The target is a heavy-metal-associated domain-containing protein from Rhizobacter sp.

Target sequence: MITFKVRDMFSSRSAGTIVKSVKALDSGARVRVNMETHSVEIEPSWARPDALREAIGKAGFTPGLAKVSPPKPPFASDVDLSLP

Starting nanobody, numbered sequentially along the chain like the target: QVQLVESGGGLVQAGGSLRLSCAASGRTFSTYNMGWFRQAPGKEREFVAAIFSGDGFPYYADSVKGRFTISRDNAKNTVYLQMNSLKPEDTAVYYCAADSPGGWLFFNAEDYAYWGQGTQVTVSS

Here is the predicted structure of the unmutated complex.
């Protein structure tokens, strides 16, 4: 998992713009955004941290340094699921 | 917990329109991000659209952008999906989903906590 701090990401619109740019680079990437911490968490399919950082920059935002960490489980695994 | 109930599905000719509704109950509706997903037979559940609780910003999959519009009515605890210019490849069961609270925005089915039963949409050529 690759995480960027994007301190100039202030809205869901900004998050959506970043996600579109990341997925345009790596269509298989799984992206989660935390609006409270201004964090973009990426599980890439092939893209390297430098390319992902560049994609966020091209979207018009100022990403911090990439933080590499182990993959996280899905968030839904931590809540009571009601599936049809 | 949140309970979600979809309605408005049906049979429609290619080029036609449908409006799906998702009524939510339980927790405060206005604090959840809401999404629509779809699943055709033999395929994985696919992201369609989301509408976020904060600024109400919509986000669309590329395959539906410009044809589908997501909206929410917090007074009615309801999310809508207006589907225009329907194509046979839009045929699927459509699911309403809600994420977990806590400032997260999710774009993948595995992260959404709450799901409706689904409503069938069939687009004939």
């Amino acid at each position: 998992m690759i995480t960027f701090k994007v301190r100039d990401m202030f809205s869901s619109r900004s998050a959506g713009t970043i996600v579109k740019s990341v997925k345009a680079l790596d269509s298989g990437a799984r992206v989660r955004v935390n609006m409270e911490t201004h964090s973009v968490e990426i599980e890439p399919s092939w893209a390297r941290p430098d390319a992902l950082r560049e994609a966020i920059g091209k979207a018009g935002f100022t990403p911090g340094l990439a933080k590499v960490s182990p993959p996280k489980p899905p968030f839904a695994s931590d809540v009571d699921l009601s599936l049809p | 917990q949140v309970q979600l109930v979809e309605s408005g599905g049906g049979l429609v000719q290619a080029g036609g329109s449908l409006r799906l509704s998702c009524a939510a109950s339980g927790r405060t509706f206005s604090t959840y991000n809401m999404g629509w997903f779809r699943q055709a037979p033999g395929k994985e559940r696919e992201f369609v659209a989301a509408i976020f609780s904060g600024d109400g910003f919509p986000y669309y999959a590329d395959s539906v952008k410009g044809r589908f519009t997501i909206s929410r009515d917090n007074a009615k605890n309801t999310v809508y999906l207006q589907m225009n210019s329907l194509k046979p490849e839009d045929t699927a069961v459509y699911y309403c989903a809600a994420d977990s609270p806590g400032g997260w925005l999710f774009f993948n089915a595995e992260d959404y906590a709450y799901w409706g039963q689904g409503t069938q949409v069939t687009v004939s050529s």

Every structure and every effect on binding here comes from a prediction model, so treat them as reasonable guesses rather than measurements.

## Step 1: Thr31 in CDR1

T31S is predicted to be favorable for binding. The substitution removes a methyl group from the binder's CDR1 and keeps the hydroxyl. Neither threonine nor serine makes steady contact with the target, so the contacts don't explain the gain. We carry Ser31 forward, and this design becomes the incumbent, our best so far.

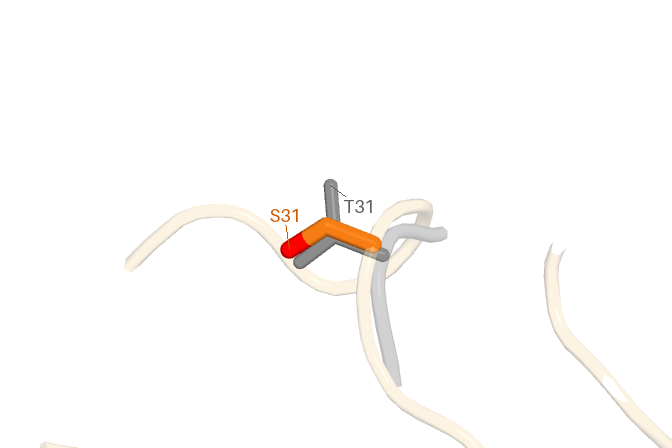
T31S, with no target residue near enough to draw; in these close-ups the old side chain is gray, the new one orange and target residues blue. Dashes in these pictures mark polar contacts in a single prediction; only those that persist from model to model count as bonds in the text.

## Step 2: Phe57 in CDR2

Predicted binding by the F57Y variant resembles that of the incumbent. The binder's Phe57 rests against the target's Ser12 and Arg13, at the start of a helix, and tyrosine does the same. The ring presumably does the work, since the added hydroxyl finds no new partner. The incumbent stays.

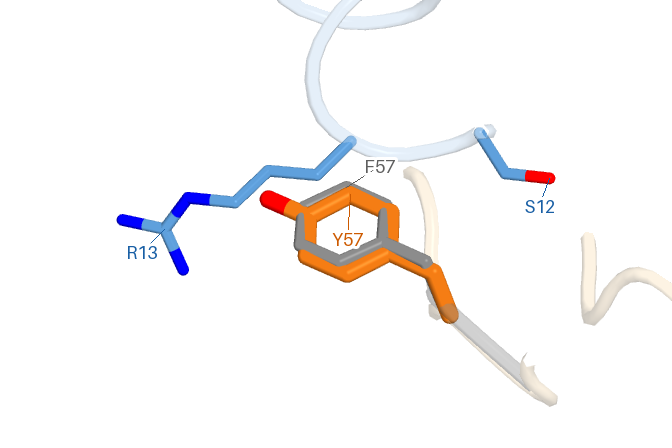
F57Y beside the target's Ser12 and Arg13.

## Step 3: Asn108 in CDR3

Introduce N108D and what you get is no real shift in predicted binding. The binder's Asn108 lies against the target's Arg30. Aspartate keeps that contact, adds a salt bridge to the target's Lys23, and hydrogen-bonds to the backbone of its Val31.

An acid looks well suited to these basic neighbors. But a charged group must shed water to form such bonds, and that cost may cancel the benefit. We keep Asn108.

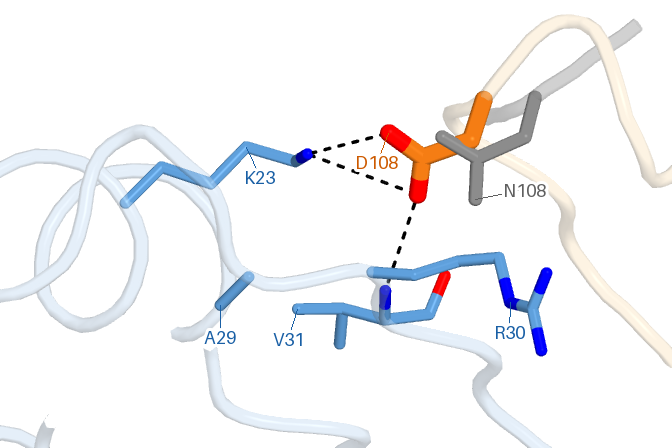
N108D with the target's Lys23, Ala29, Arg30 and Val31.

## Step 4: Ser100 in CDR3

According to the prediction, the S100R variant binds the target far worse than the incumbent. The binder's Ser100 has no lasting contact with the target. The much longer arginine reaches the target's Phe75, leaning on it and hydrogen-bonding to its backbone.

Added contacts don't account for a large loss. Perhaps this version of CDR3 accommodates the bulky, charged side chain poorly. The serine stays.

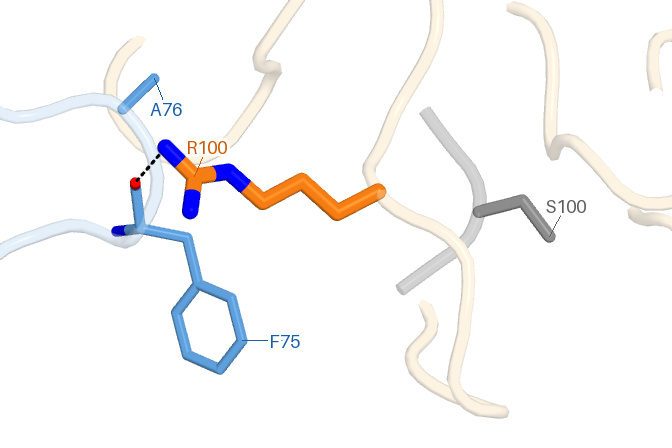
S100R near the target's Phe75 and Ala76.

## Step 5: Leu105 in CDR3

L105F is predicted to be strongly unfavorable for binding. Look at what the binder's Leu105 does. Its side chain nestles against the target's Ser12, Val33 and Met35, while its backbone hydrogen-bonds to that of Val33, as neighboring strands do in a sheet.

With phenylalanine, the model cannot place the binder with confidence. Both residues are hydrophobic, so shape is the likely problem: a broad, rigid ring may not fit where a branched leucine does. We keep the leucine.

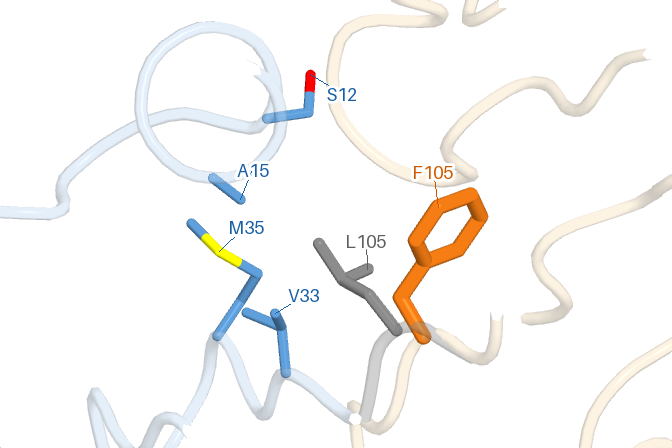
L105F among the target's Ser12, Ala15, Val33 and Met35.

## Step 6: Positions 101, 105, 107 and 111

Predicted binding by the P101I/L105E/F107A/D111G variant trails that of the incumbent by a wide margin, and no reliable binding arrangement emerges. All of these sit in the binder's CDR3. In the incumbent, Pro101 grazes the target's Phe75, Leu105 occupies the site we just saw, and Phe107 covers the target's Val19. The binder's Asp111 forms a salt bridge with the target's Arg32 and a hydrogen bond to the backbone of Phe75.

So the variant puts a charge in a largely hydrophobic spot, removes a ring, drops a salt bridge and loosens the loop. Any of these could hurt, and we can't apportion the blame. None is kept.

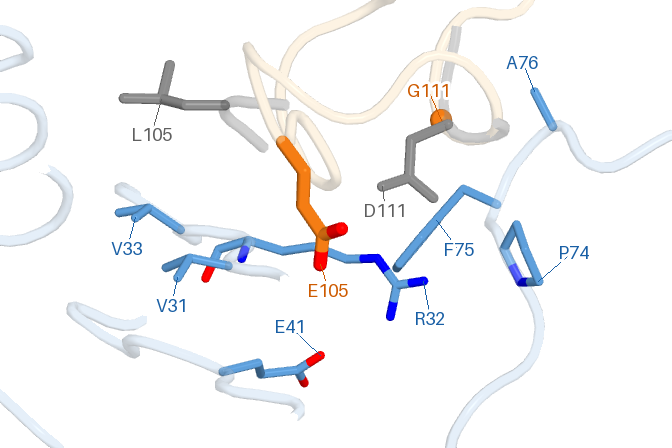
L105E and D111G, with the variant laid onto the earlier design's pose, near the target's Val31, Arg32, Val33, Glu41, Pro74, Phe75 and Ala76.

## Step 7: Positions 32, 57, 103 and 108

Introduce Y32H/F57Y/G103P/N108D and what you get is an improvement in predicted binding. The binder's position 32, in CDR1, has no steady target contact before or after. Tyr57 and Asp108 make the contacts we saw when each was tried alone. In CDR3, Pro103 preserves the glycine's backbone hydrogen bond with the target's Met35, and its ring now touches the target's Asn34 and Glu36.

Proline also restricts the backbone, which could hold the loop in its binding shape. That is a tempting explanation, since F57Y and N108D were each neutral. But neither G103P nor Y32H is tested alone, and the substitutions may cooperate. The whole set enters the new incumbent.

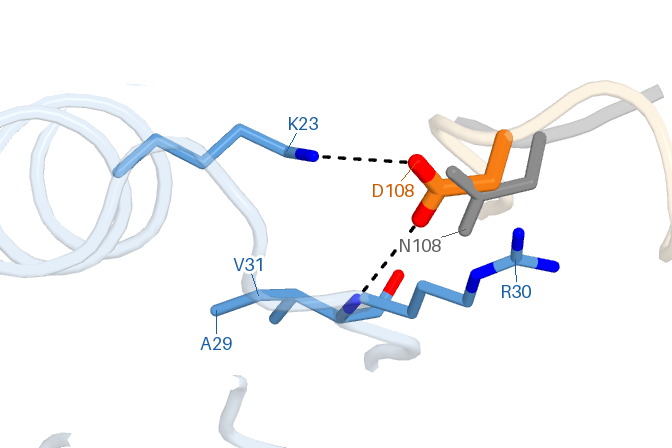
N108D, one of this step's substitutions, with the target's Lys23, Ala29, Arg30 and Val31.

## Step 8: Leu105 in the new background

According to the prediction, the L105F variant binds the target far worse than the incumbent. This time we have a structure to read. Like leucine, the phenylalanine touches the target's Ser12 and Met35 and keeps the backbone hydrogen bond with Val33.

The list of partners therefore doesn't explain the loss. I would infer that the ring meets the same residues with a poorer fit. Leu105 remains.

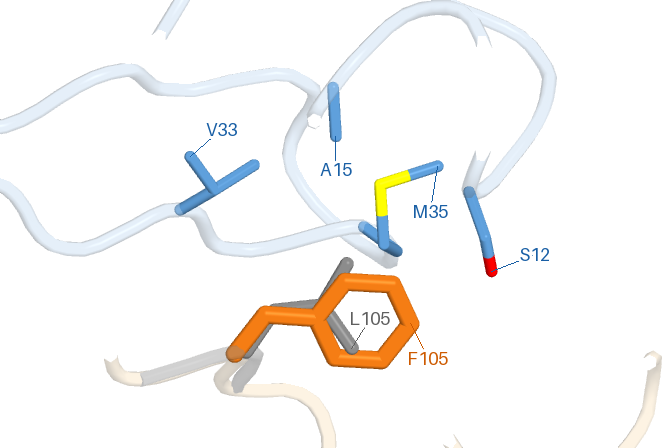
L105F with the target's Ser12, Ala15, Val33 and Met35.

## Step 9: Tyr59 in CDR2

Y59E is predicted to be unfavorable for binding. The binder's Tyr59 lies over Gly16 and Lys20 on the target's helix. Glutamate still touches Gly16 and forms a salt bridge with Lys20, while the binder's Phe107 gains a contact with Gly16.

Why might that be a poor trade? Glycine leaves a flat patch on a helix, which a ring covers well, and an exposed salt bridge may not repay the loss of that cover. We keep the tyrosine.

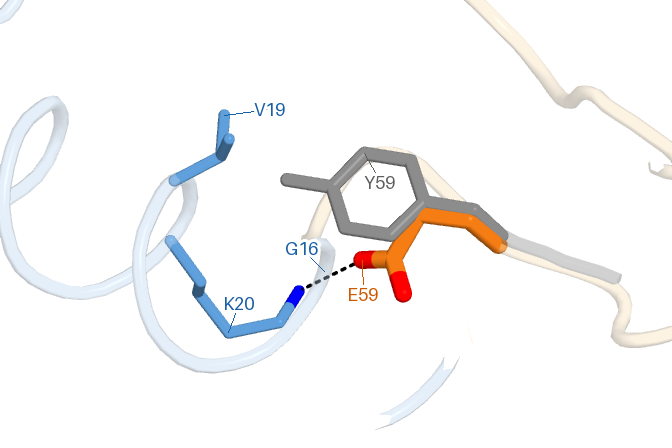
Y59E facing the target's Gly16, Val19 and Lys20.

## Step 10: A smaller side chain at 105

Predicted binding by the L105V variant falls far behind that of the incumbent. Valine retains the backbone hydrogen bond with the target's Val33 and the contact with Met35, but no longer reaches Ser12. One carbon shorter than leucine, it probably leaves the site underfilled. Going smaller seems no more welcome than going larger, and the incumbent stands.

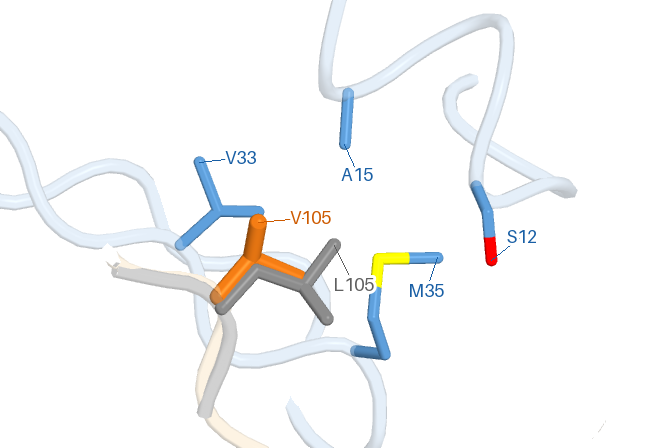
L105V among the target's Ser12, Ala15, Val33 and Met35.

## Step 11: Ser100 in the new background

Introduce S100R now and what you get is a gain in predicted binding. Where the serine had no steady partner, arginine again hydrogen-bonds to the backbone of the target's Phe75, but this time it rests against the target's Val79.

Remember that this substitution was very costly in step 4. The binder has since acquired His32, Tyr57, Pro103 and Asp108, which may let the arginine settle differently, though we can't say which matters. A substitution's effect can depend on the sequence around it. Arg100 joins the incumbent.

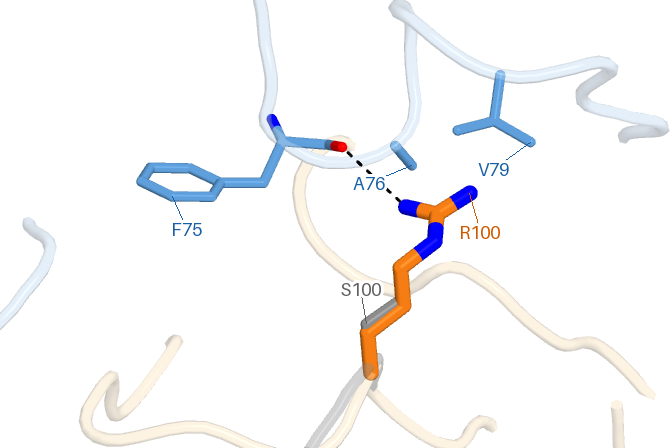
S100R with the target's Phe75, Ala76 and Val79.

## Step 12: Positions 57, 100, 103 and 107

According to the prediction, the Y57F/R100I/P103V/F107E variant binds the target far worse than the incumbent. The model finds no trustworthy placement, so we reason from what is removed.

At the binder's position 100, isoleucine cannot make arginine's side-chain hydrogen bond. Val103 lacks the proline's constraint, and Glu107 puts a charge where a ring met the target's hydrophobic Val19 and Val33. Y57F looks mild, given step 2, but no single culprit is isolated. We discard the set.

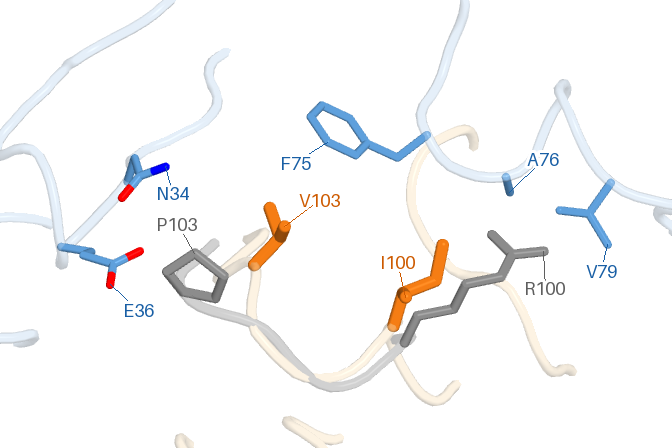
P103V and R100I, with the variant laid onto the earlier design's pose, near the target's Asn34, Glu36, Phe75, Ala76 and Val79.

## Step 13: A larger ring at 59

Y59W is predicted to be unfavorable for binding. Tryptophan covers the target's Gly16 and Lys20, as tyrosine does. Nearby, though, the binder's Phe107 gains contact with Gly16 and loses the target's Val33.

The larger ring may be disturbing its neighbor. Together with the glutamate result, this suggests that the site prefers tyrosine's particular size and shape. Tyr59 stays.

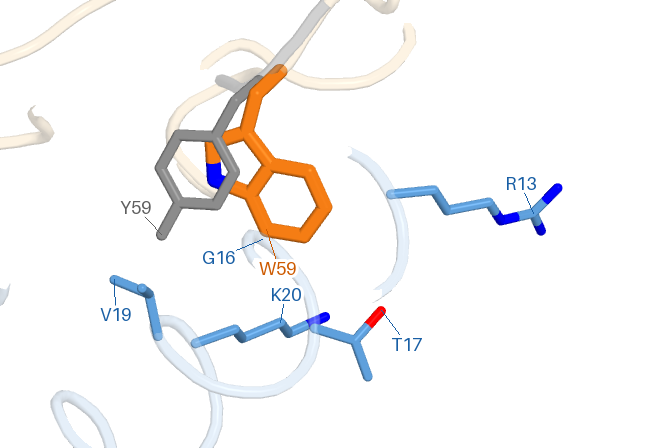
Y59W beside the target's Arg13, Gly16, Thr17, Val19 and Lys20.

## Step 14: Glu110 in CDR3

Predicted binding by the E110Y variant is much like that of the incumbent. The binder's Glu110 touches the target's Arg30 and Pro74 and forms a salt bridge with the arginine. Tyrosine keeps both neighbors and gives up the bridge. Either that charge pair contributes little, or the ring's contact makes up for it. We stay with glutamate.

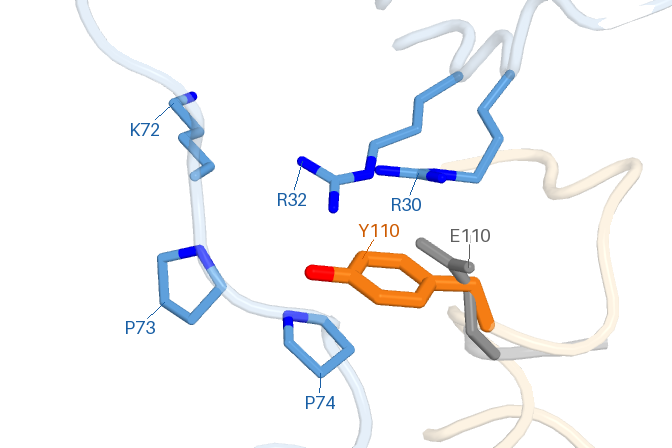
E110Y near the target's Arg30, Arg32, Lys72, Pro73 and Pro74.

## Step 15: Tyr57 in CDR2

Introduce Y57F and what you get is no appreciable change in predicted binding. Either ring sits against the target's Ser12 and Arg13. This mirrors step 2, and suggests that the hydroxyl is dispensable in both backgrounds. The incumbent keeps Tyr57.

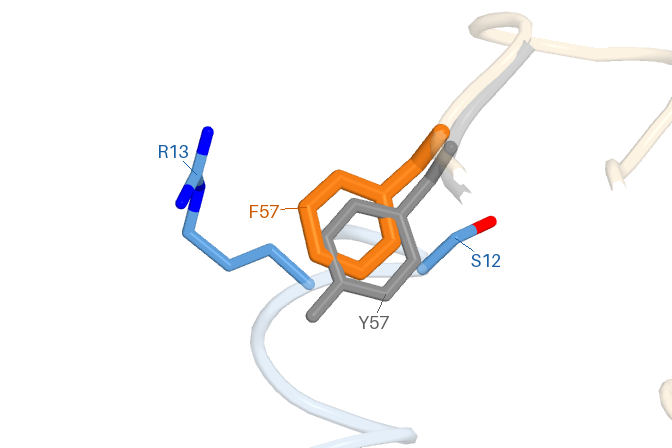
Y57F beside the target's Ser12 and Arg13.

## Step 16: Proline at 105

According to the prediction, the L105P variant binds the target far worse than the incumbent. No dependable model of the complex results. Proline lacks leucine's reach toward the target's Ser12 and Met35. It also bends the backbone and has no amide hydrogen to donate, so it could disrupt the pairing with the target's Val33. We retain leucine.

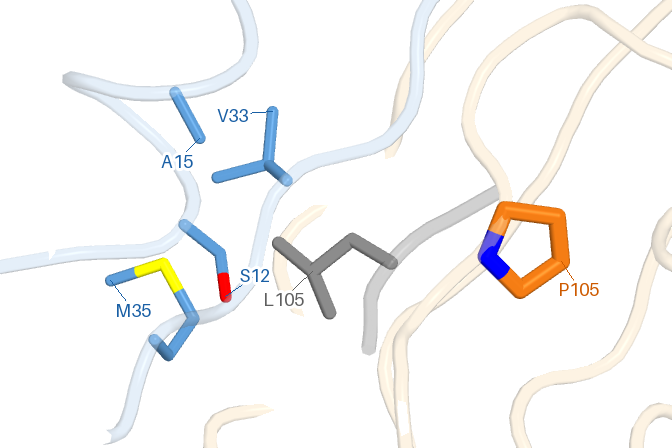
L105P, with the variant laid onto the earlier design's pose, among the target's Ser12, Ala15, Val33 and Met35.

## Step 17: Phenylalanine at 105, alongside Arg100

L105F is predicted to be strongly unfavorable for binding here too. The ring keeps leucine's contacts with the target's Ser12 and Met35, and the backbone bond with Val33 survives. Elsewhere, the binder's Asp55 loses its hydrogen bond to the backbone of Ser12, and its Phe107 loses contact with Val33. That is what you might expect if an oversized side chain pushes its surroundings apart. The incumbent is unchanged.

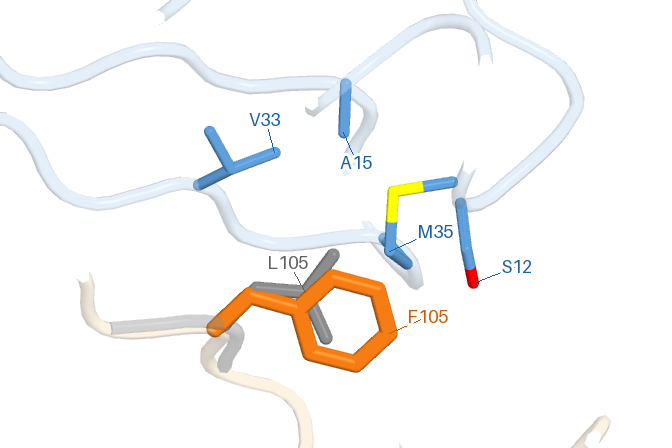
L105F surrounded by the target's Ser12, Ala15, Val33 and Met35.

## What this target wants

Our best design is the one from step 11, carrying T31S/Y32H/F57Y/S100R/G103P/N108D. It is predicted to bind far better than the starting nanobody, and its interface is modelled with confidence.

Final sequence: QVQLVESGGGLVQAGGSLRLSCAASGRTFSSHNMGWFRQAPGKEREFVAAIFSGDGYPYYADSVKGRFTISRDNAKNTVYLQMNSLKPEDTAVYYCAADRPGPWLFFDAEDYAYWGQGTQVTVSS

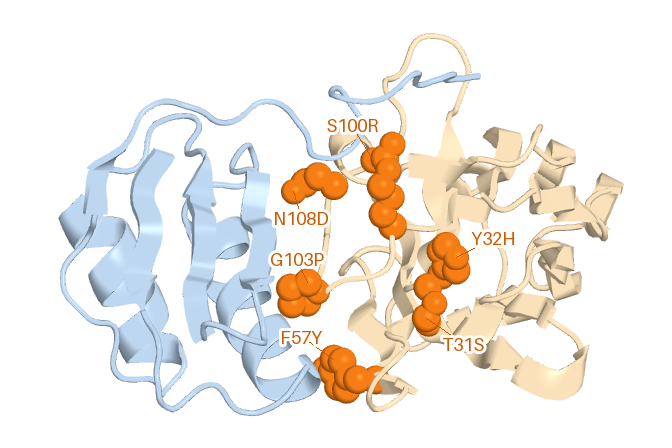
The whole final complex, with the target pale blue, the binder pale orange and the side chains that differ from the start as orange spheres.

So what should you take home? The predictions favor a CDR3 that pairs its backbone with the target's Val33 and Met35, with leucine at binder position 105. Phenylalanine, valine and proline there all bring large predicted losses. Around it, the binder's Trp104 and Phe106 cover the target's Arg32 and Phe75, and Phe107 meets Val19 and Val33. Those rings look important, though none is varied alone.

Along the target's helix, the predictions favor tyrosine at binder position 59 over glutamate or tryptophan, and accept either phenylalanine or tyrosine at 57. The binder's Phe52 and Asp55, both untested, engage the target's Ser12.

Toward the target's Phe75 and Val79, they favor arginine at 100, but only in the background that includes His32, Tyr57, Pro103 and Asp108. They also favor Ser31, for reasons the contacts don't reveal.

Finally, the acidic residues at 108, 110 and 111 face a basic stretch of the target, yet adding a salt bridge at 108 or removing one at 110 makes little predicted difference. Avoid trading a well-fitted side chain for a charge pair, and avoid replacing several of CDR3's contact residues at once. Above all, the predictions favor preserving the close fit at the center.